The starting design is a 72-residue minibinder that lays its first strand and first helix against a halobacterial output domain-containing protein from Natronoarchaeum. All structures and outcomes here are computed predictions, with no experimental measurement behind them.

Target, possibly a single domain of the protein: MQLLVNAADDRTGTDDDLPIDARIAEAVAEAKGVDALDLDPMYGVIDPDALDAAVRSMGPEGSVAFEYEGVSVTVTGDGRIDVDRPS

Starting design: SKIKRIRIYLHFPKPDDEEDRDLLIEFAKEMMEKLFKRFEDDDEDVEIEIIVRIKGRDGSEDIFRLFRKKRR

The predicted pose of the binder on its target:
């Protein structure tokens, strides 16, 4: 009887196709040493759709910066995510 | 009392066209309105600040500050 078949194995490689909010959540969770599922929803500090639109419109020289879960987050227009924990 | 403070920095390179520059400011205003509406029915006090920096290749900067707060 095969009752627990999930597609859990398809993330063995690097996955750059994730939505921007998921990528930010993973980066913040890693910086805090917690599971991304334990973070508060990002929409409480910035609309993820608005963030994505801003990043797509600003080009590689532009950026968005905000604080999320006590972590300073900067997203550049080329999609690069930098996180910094204030001590 | 408890106050939620949200601050967002938007850094754009200066577009060649002034109409595209106006669209950047309208985008920030729309972001402010959507975010503020999320707290409209909430009992929480909130302060939202969005700072837009538009930087030209000559080193010039236009800075726009949007600020809204809700109490009651």
């Amino acid at each position: 009887m095969q009752l627990l078949v999930n597609a859990a194995d398809d993330r063995t490689g690097t996955d750059d196709d994730l939505p921007i909010d998921a990528r930010i959540a993973e980066a913040v969770a890693e910086a805090k040493g917690v599971d991304a599922l334990d973070l508060d929803p990002m929409y409480g500090v910035i609309d993820p759709d608005a963030l994505d639109a801003a990043v797509r419109s600003m080009g590689p020289e532009g950026s968005v910066a905000f604080e999320y879960e006590g972590v300073s987050v900067t997203v550049t227009g080329d999609g690069r995510i930098d996180v910094d924990r204030p001590s | 009392s408890k106050i939620k403070r949200i601050r967002i920095y938007l850094h754009f390179p200066k577009p060649d066209d002034e109409e595209d520059r106006d669209l950047l400011i309208e985008f920030a205003k729309e972001m402010m309105e959507k975010l503020f509406k999320r707290f409209e029915d909430d009992d929480e006090d909130v302060e939202i600040e969005i700072i837009v920096r538009i930087k030209g290749r000559d080193g010039s900067e236009d800075i726009f500050r949007l600020f809204r707060k809700k109490r009651r």

Residues belong to the binder unless marked as the target's. Y9 and H11 form backbone hydrogen bonds with target A65 and S63, pairing strand with strand. I6, I8 and L10 rest against target V45, I46 and V64, while F12 and P13 cover target M58. From the helix, F27 meets target A53 and A54, M31 meets target A50, L35 meets target V45, and R38 lies against target Y43, hydrogen-bonding to its backbone. This design is the first lead.

Swapped into the current lead, R7E/L10N/F12Y is predicted to impair binding severely. No reliable pose emerges. A polar asparagine may suit target V64 poorly, as may an added hydroxyl near target M58, but the substitutions cannot be judged separately.

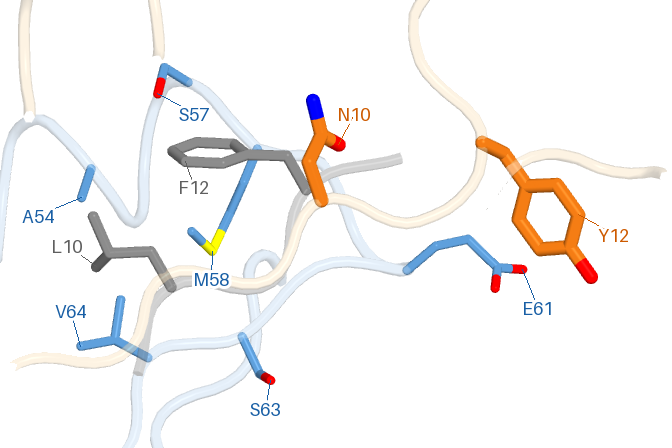
L10N and F12Y overlaid on the earlier pose near target M58 and V64, with old side chains gray, new ones orange and target residues blue. Each close-up shows one of several predicted models, with close polar atoms joined by dashes; the discussion ignores those that don't recur across predictions.

In the R7P/K14G/F27I variant, modelled recognition is far poorer than in the current lead. I27 keeps target A54 but loses target A53, although contacts appear elsewhere, including M31 with target I46. Position 7 still only grazes the target, but proline there may distort the pairing strand.

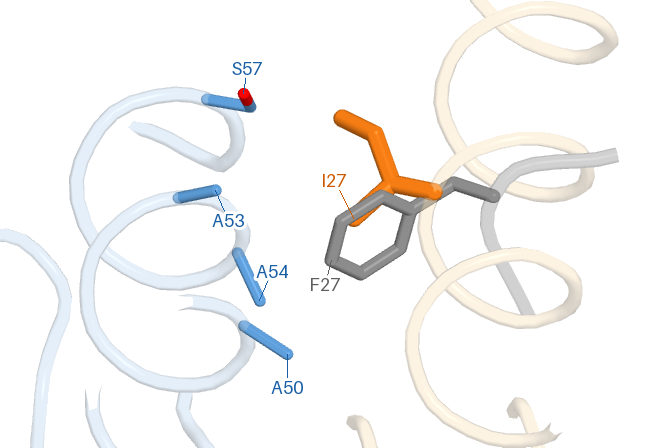
F27I beside target A50, A53, A54 and S57.

With P13Y/F27Y/R38I, the binder is expected to rank far below the current lead. It cannot be placed with confidence. Residues contacting target M58, A53, A54 and Y43 change together, and isoleucine cannot supply arginine's side-chain hydrogen bond, so several causes are plausible.

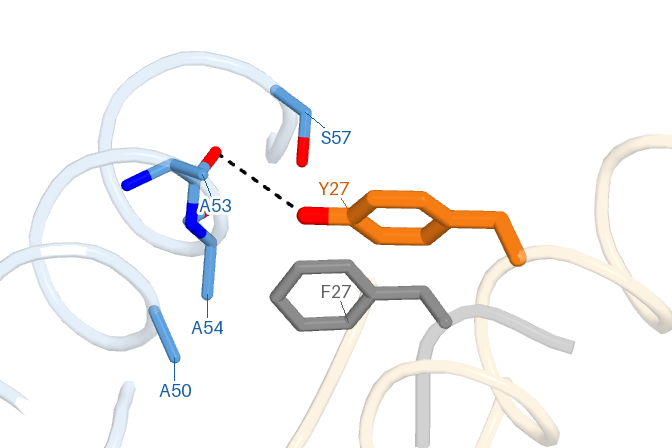
F27Y beside target A50, A53, A54 and S57.

With R7Y/F12V/R38P in place, predicted engagement is much worse than for the current lead. The pose is again uncertain. Proline may disrupt the helix beside target Y43, and valine offers target M58 less surface than phenylalanine does.

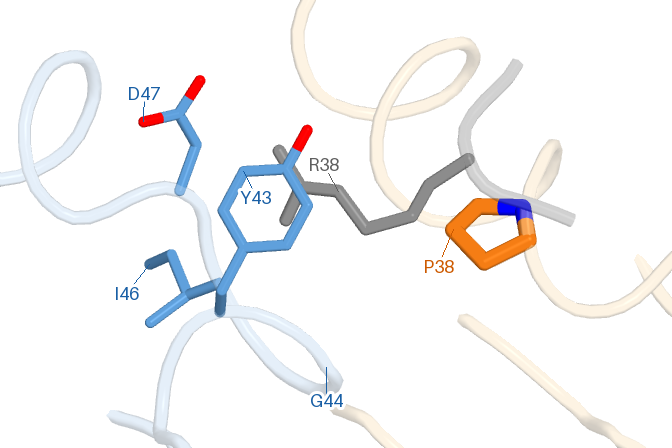
R38P near target Y43, G44, I46 and D47.

Introduced alone, P13G sharply weakens computed binding. Proline rests on target M58, whereas glycine holds no lasting contact. The ring probably supplies both nonpolar surface and backbone rigidity at the end of the strand.

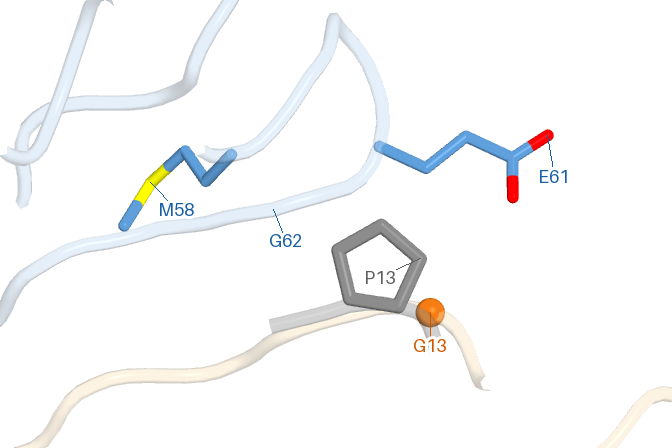
P13G near target M58, E61 and G62.

In the K4T variant, predicted recognition is poorer than in the current lead. Lysine's light contact with target G44 disappears, and P13 comes away from target M58. The long side chain may help seat the strand despite its peripheral position.

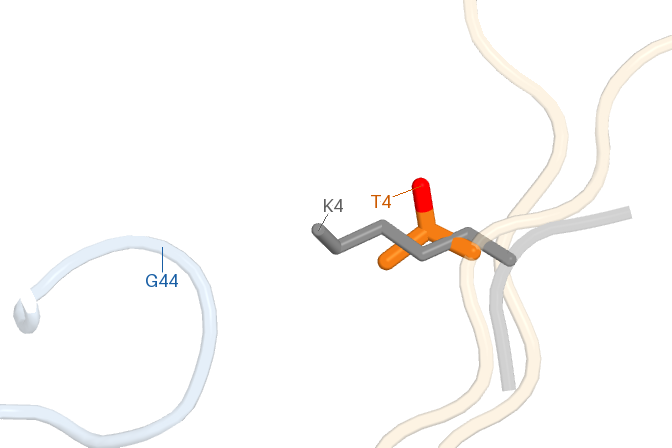
K4T near target G44.

With F39I, the binder is predicted to rank above the current lead, and the substitution is carried forward. Both side chains merely brush target G44 from the helix, and R38 loses its hydrogen bond to the backbone of target Y43. These contacts do not explain the gain.

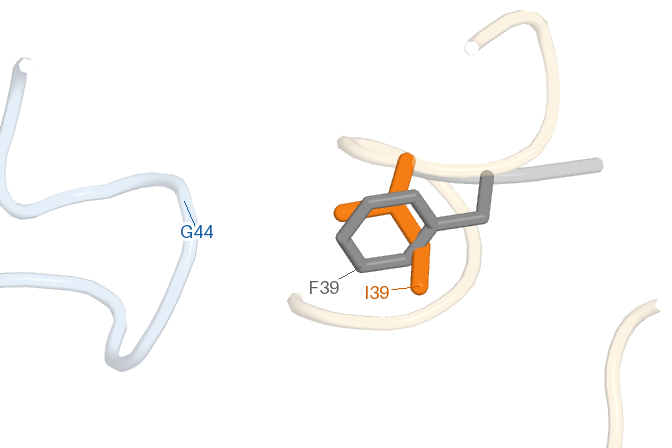
F39I near target G44.

With P13V/F27W/K34M/L35M in place, modelled engagement is far worse than for the current lead. W27 meets target S57 instead of target A50, A53 and A54, suggesting that tryptophan is too bulky for that alanine patch. V13 moves from target M58 to E61, and M35 from target V45 to I46. New packing by M34 against target D47 and A50 does not compensate.

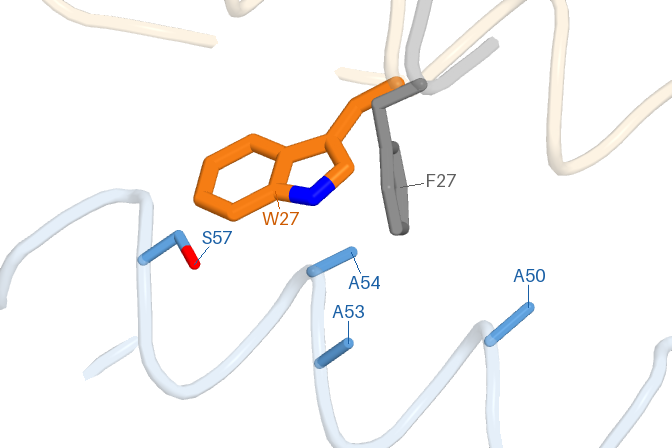
F27W beside target A50, A53, A54 and S57.

Swapped into the current lead, Y9I/M31I/R38M greatly impairs predicted binding. No dependable pose remains. The side chains facing target A65, A50 and Y43 all change shape, and staying hydrophobic at position 31 may not be enough, though no cause is isolated.

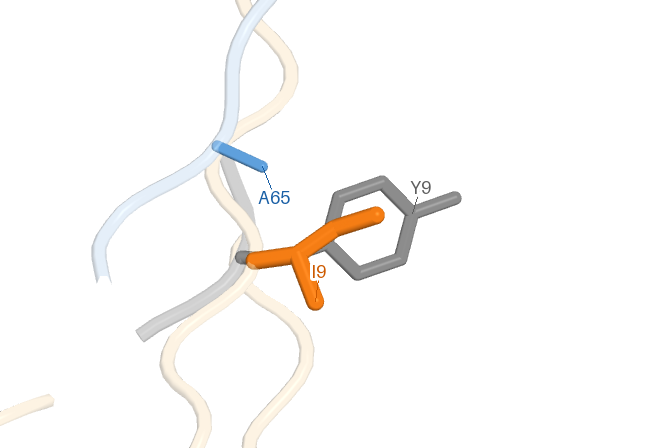
Y9I beside target A65.

In the R7V/I8Y/Y9W/F12Y variant, computed recognition falls far short of the current lead's. The binder has no convincing placement. Larger aromatics facing target I46, A65 and M58 may crowd the paired strands.

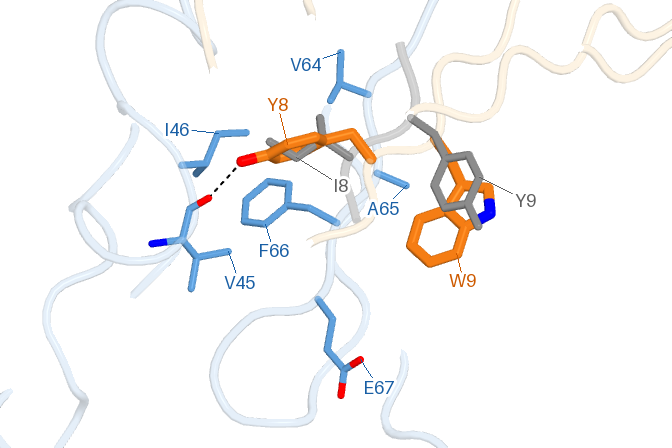
I8Y and Y9W near target I46, V64, A65 and F66.

With L23R, the binder is expected to rank about level with the current lead, which is retained. Neither leucine nor arginine holds a target contact from this helix position, which probably explains the tolerance for a charge.

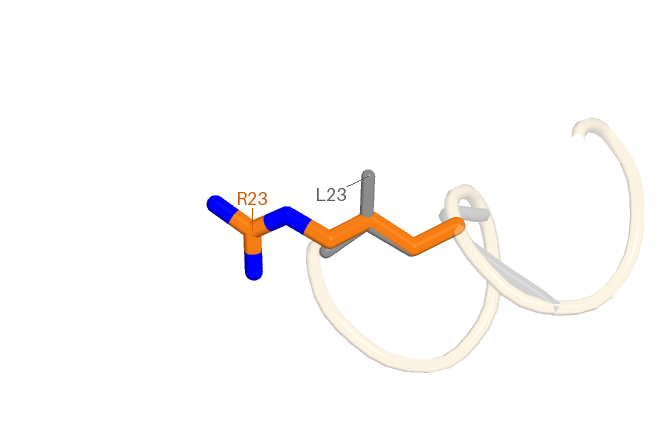
L23R, with no target residue close enough to draw.

With R38L in place, predicted engagement is worse than for the current lead. Arginine lies against target Y43 and hydrogen-bonds to it, while leucine only skims target Y43 and D47. This site appears to prefer a long side chain with a polar tip.

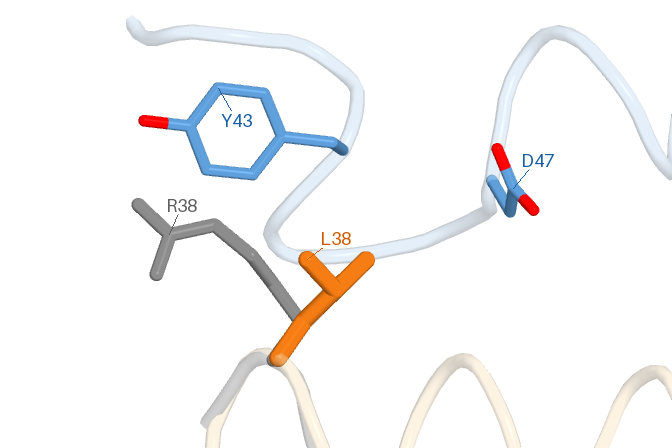
R38L near target Y43 and D47.

Added to the current lead, E49L leaves modelled binding essentially unchanged and is not kept. This second-strand position has no persistent target contact in either form. H11 loses a hydrogen bond to target S63, apparently at little cost, while their backbone pairing remains.

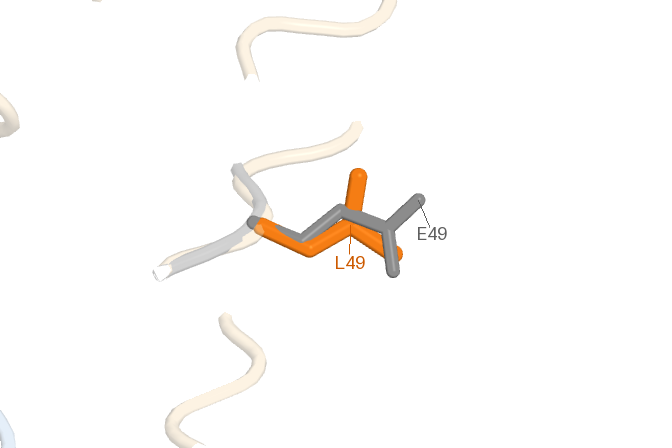
E49L, with no target residue within drawing range.

In the H11F/R21K/F27L/K34R variant, predicted recognition improves, making it the current lead. Where lysine only grazes target D47, R34 presses against it and forms a salt bridge. F11 keeps the backbone pairing with target S63 and exchanges a further hydrogen bond for packing. L27 covers target A53 and A54 but gives up target A50, Y9 loses its packing against target A65, and K21 stays off the interface. The salt bridge is a plausible contributor, but is never tested alone.

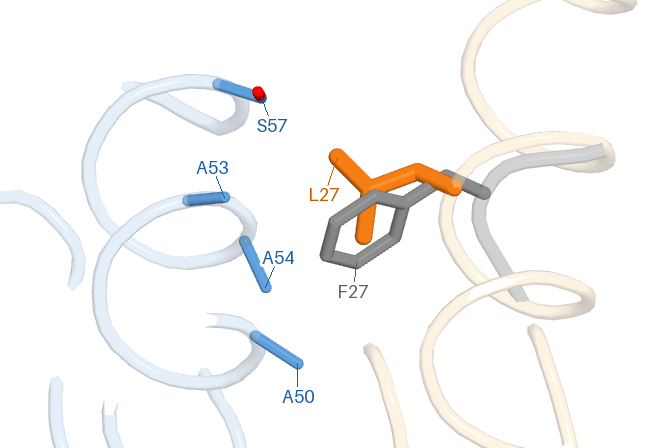
F27L beside target A50, A53, A54 and S57.

With I8V/F12E/R34F/L35P, the binder is computed to rank far below the current lead. Its pose is unresolved. Phenylalanine cannot form the salt bridge with target D47, glutamate brings charge to the position facing target M58, and proline may break the helix over target V45.

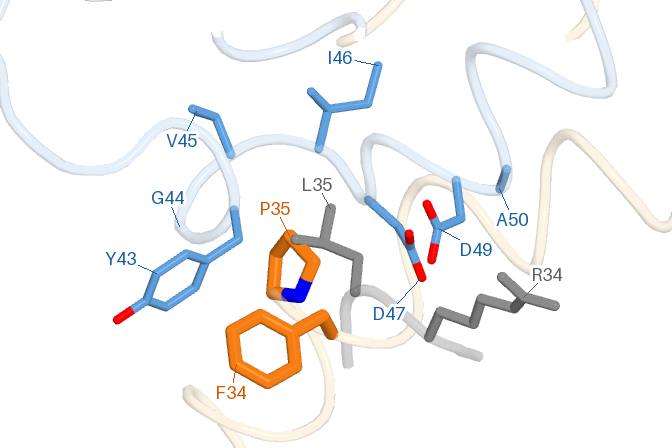
L35P and R34F near target V45, I46, D47 and A50.

With P15V/L23R/L24A in place, the target is predicted to be engaged better, and all three substitutions join the current lead. None of the new side chains holds a target contact, and L24's faint touch on target S57 is gone. Elsewhere, Y9 regains packing against target A65, P13 shifts from target M58 to E61 and G62, and F11 and L27 lose packing against target S63 and A54. The benefit seems indirect, perhaps through how the loop and helix settle.

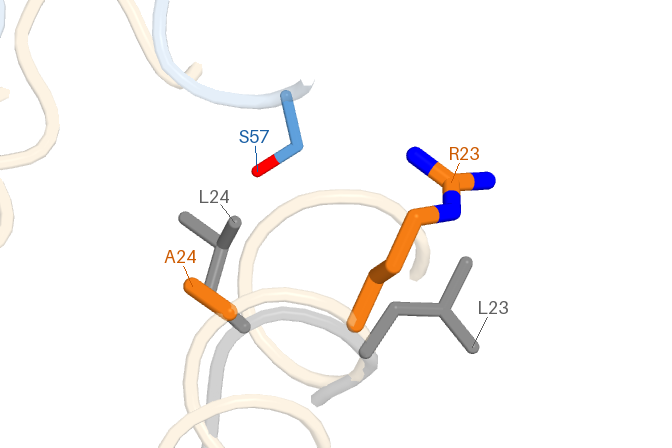
L24A and L23R, shown with target S57.

Swapped into the current lead, K4W/I8M/Y9M/F12V strongly reduces expected binding. W4 loses lysine's hydrogen bond to the backbone of target G44, and V12 no longer reaches target M58. M9 keeps only the backbone pairing with target A65, while M8 still meets target I46. L10 and K14 pick up target M58 and E61, apparently too little to offset the losses.

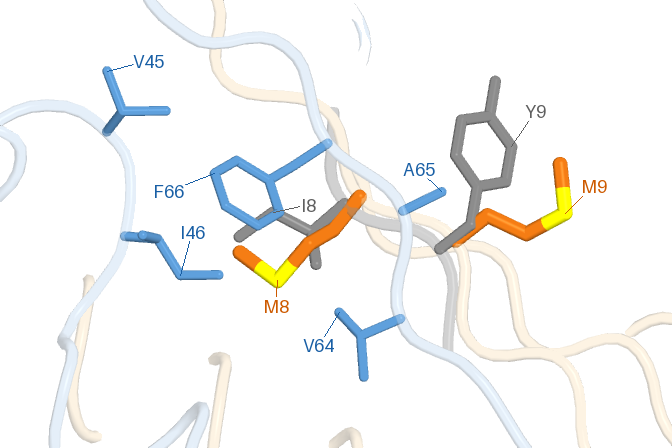
I8M and Y9M near target I46, V64 and A65.

In the I8K/P13Y/M31V variant, modelled recognition is much poorer than in the current lead. The pose shifts: K8 and V31 lose target I46, Y13 moves to target M58, and Y9 abandons its pairing with target A65 for target V45 and I46. A charge in this hydrophobic contact may drive the displacement, though I8K is not isolated.

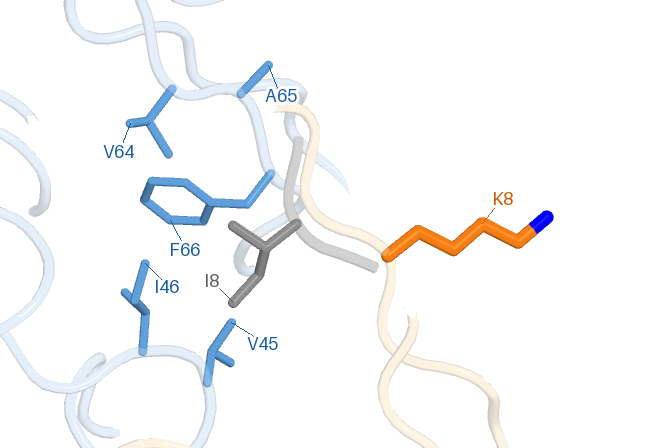
I8K near target V45, I46, V64 and F66.

With M31S, the binder is predicted to rank far below the current lead. Methionine spans target I46 and A50, whereas serine scarcely reaches target A50. This single substitution suggests that the helix needs a long nonpolar side chain here.

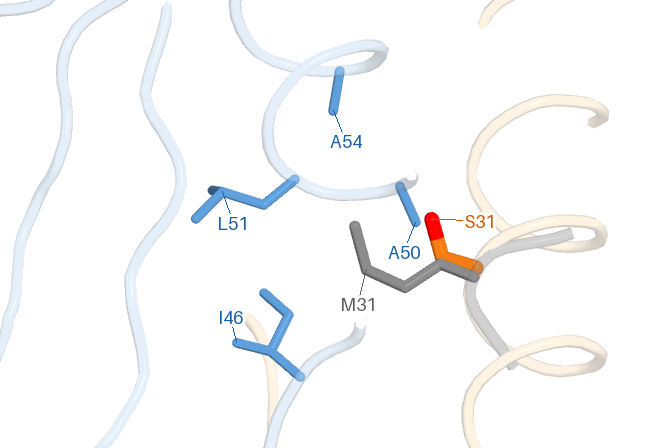
M31S near target I46, A50, L51 and A54.

The best design overall carries H11F/P15V/R21K/L23R/L24A/F27L/K34R/F39I. It is predicted to bind far better than the starting design, with a confidently modelled interface.

Final design: SKIKRIRIYLFFPKVDDEEDKDRAIELAKEMMERLFKRIEDDDEDVEIEIIVRIKGRDGSEDIFRLFRKKRR

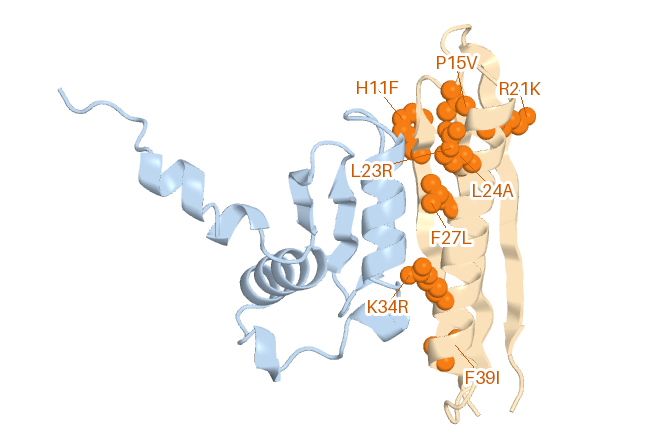
The final complex, with the target pale blue, the binder pale orange and side chains that differ from the start as orange spheres.

For this target, the predictions favor a strand whose positions 9 and 11 pair with the backbone of target A65 and S63. Around that pairing they favor nonpolar side chains: I6, I8 and L10 against target V45, I46 and V64, F12 against target M58, and proline at 13. On the helix, the preferred design has methionine at 31 over target I46 and A50, with leucines at 27 and 35 over target A53 and V45.

At the rim, the predictions favor long, positively charged side chains. In the final model, K4 hydrogen-bonds to the backbone of target G44, and salt bridges join K14 to target E61, R34 to target D47 and D49, and R38 to target D47, with R38 also resting on target Y43.

Single substitutions argue most strongly against glycine at 13 and serine at 31, and also against threonine at 4 and leucine at 38. With less certainty, the combined variants argue against new prolines within the contacting strand or helix, polar or charged residues at 8, 10 and 12, a small side chain at 12, and larger aromatics at 8, 9 and 27.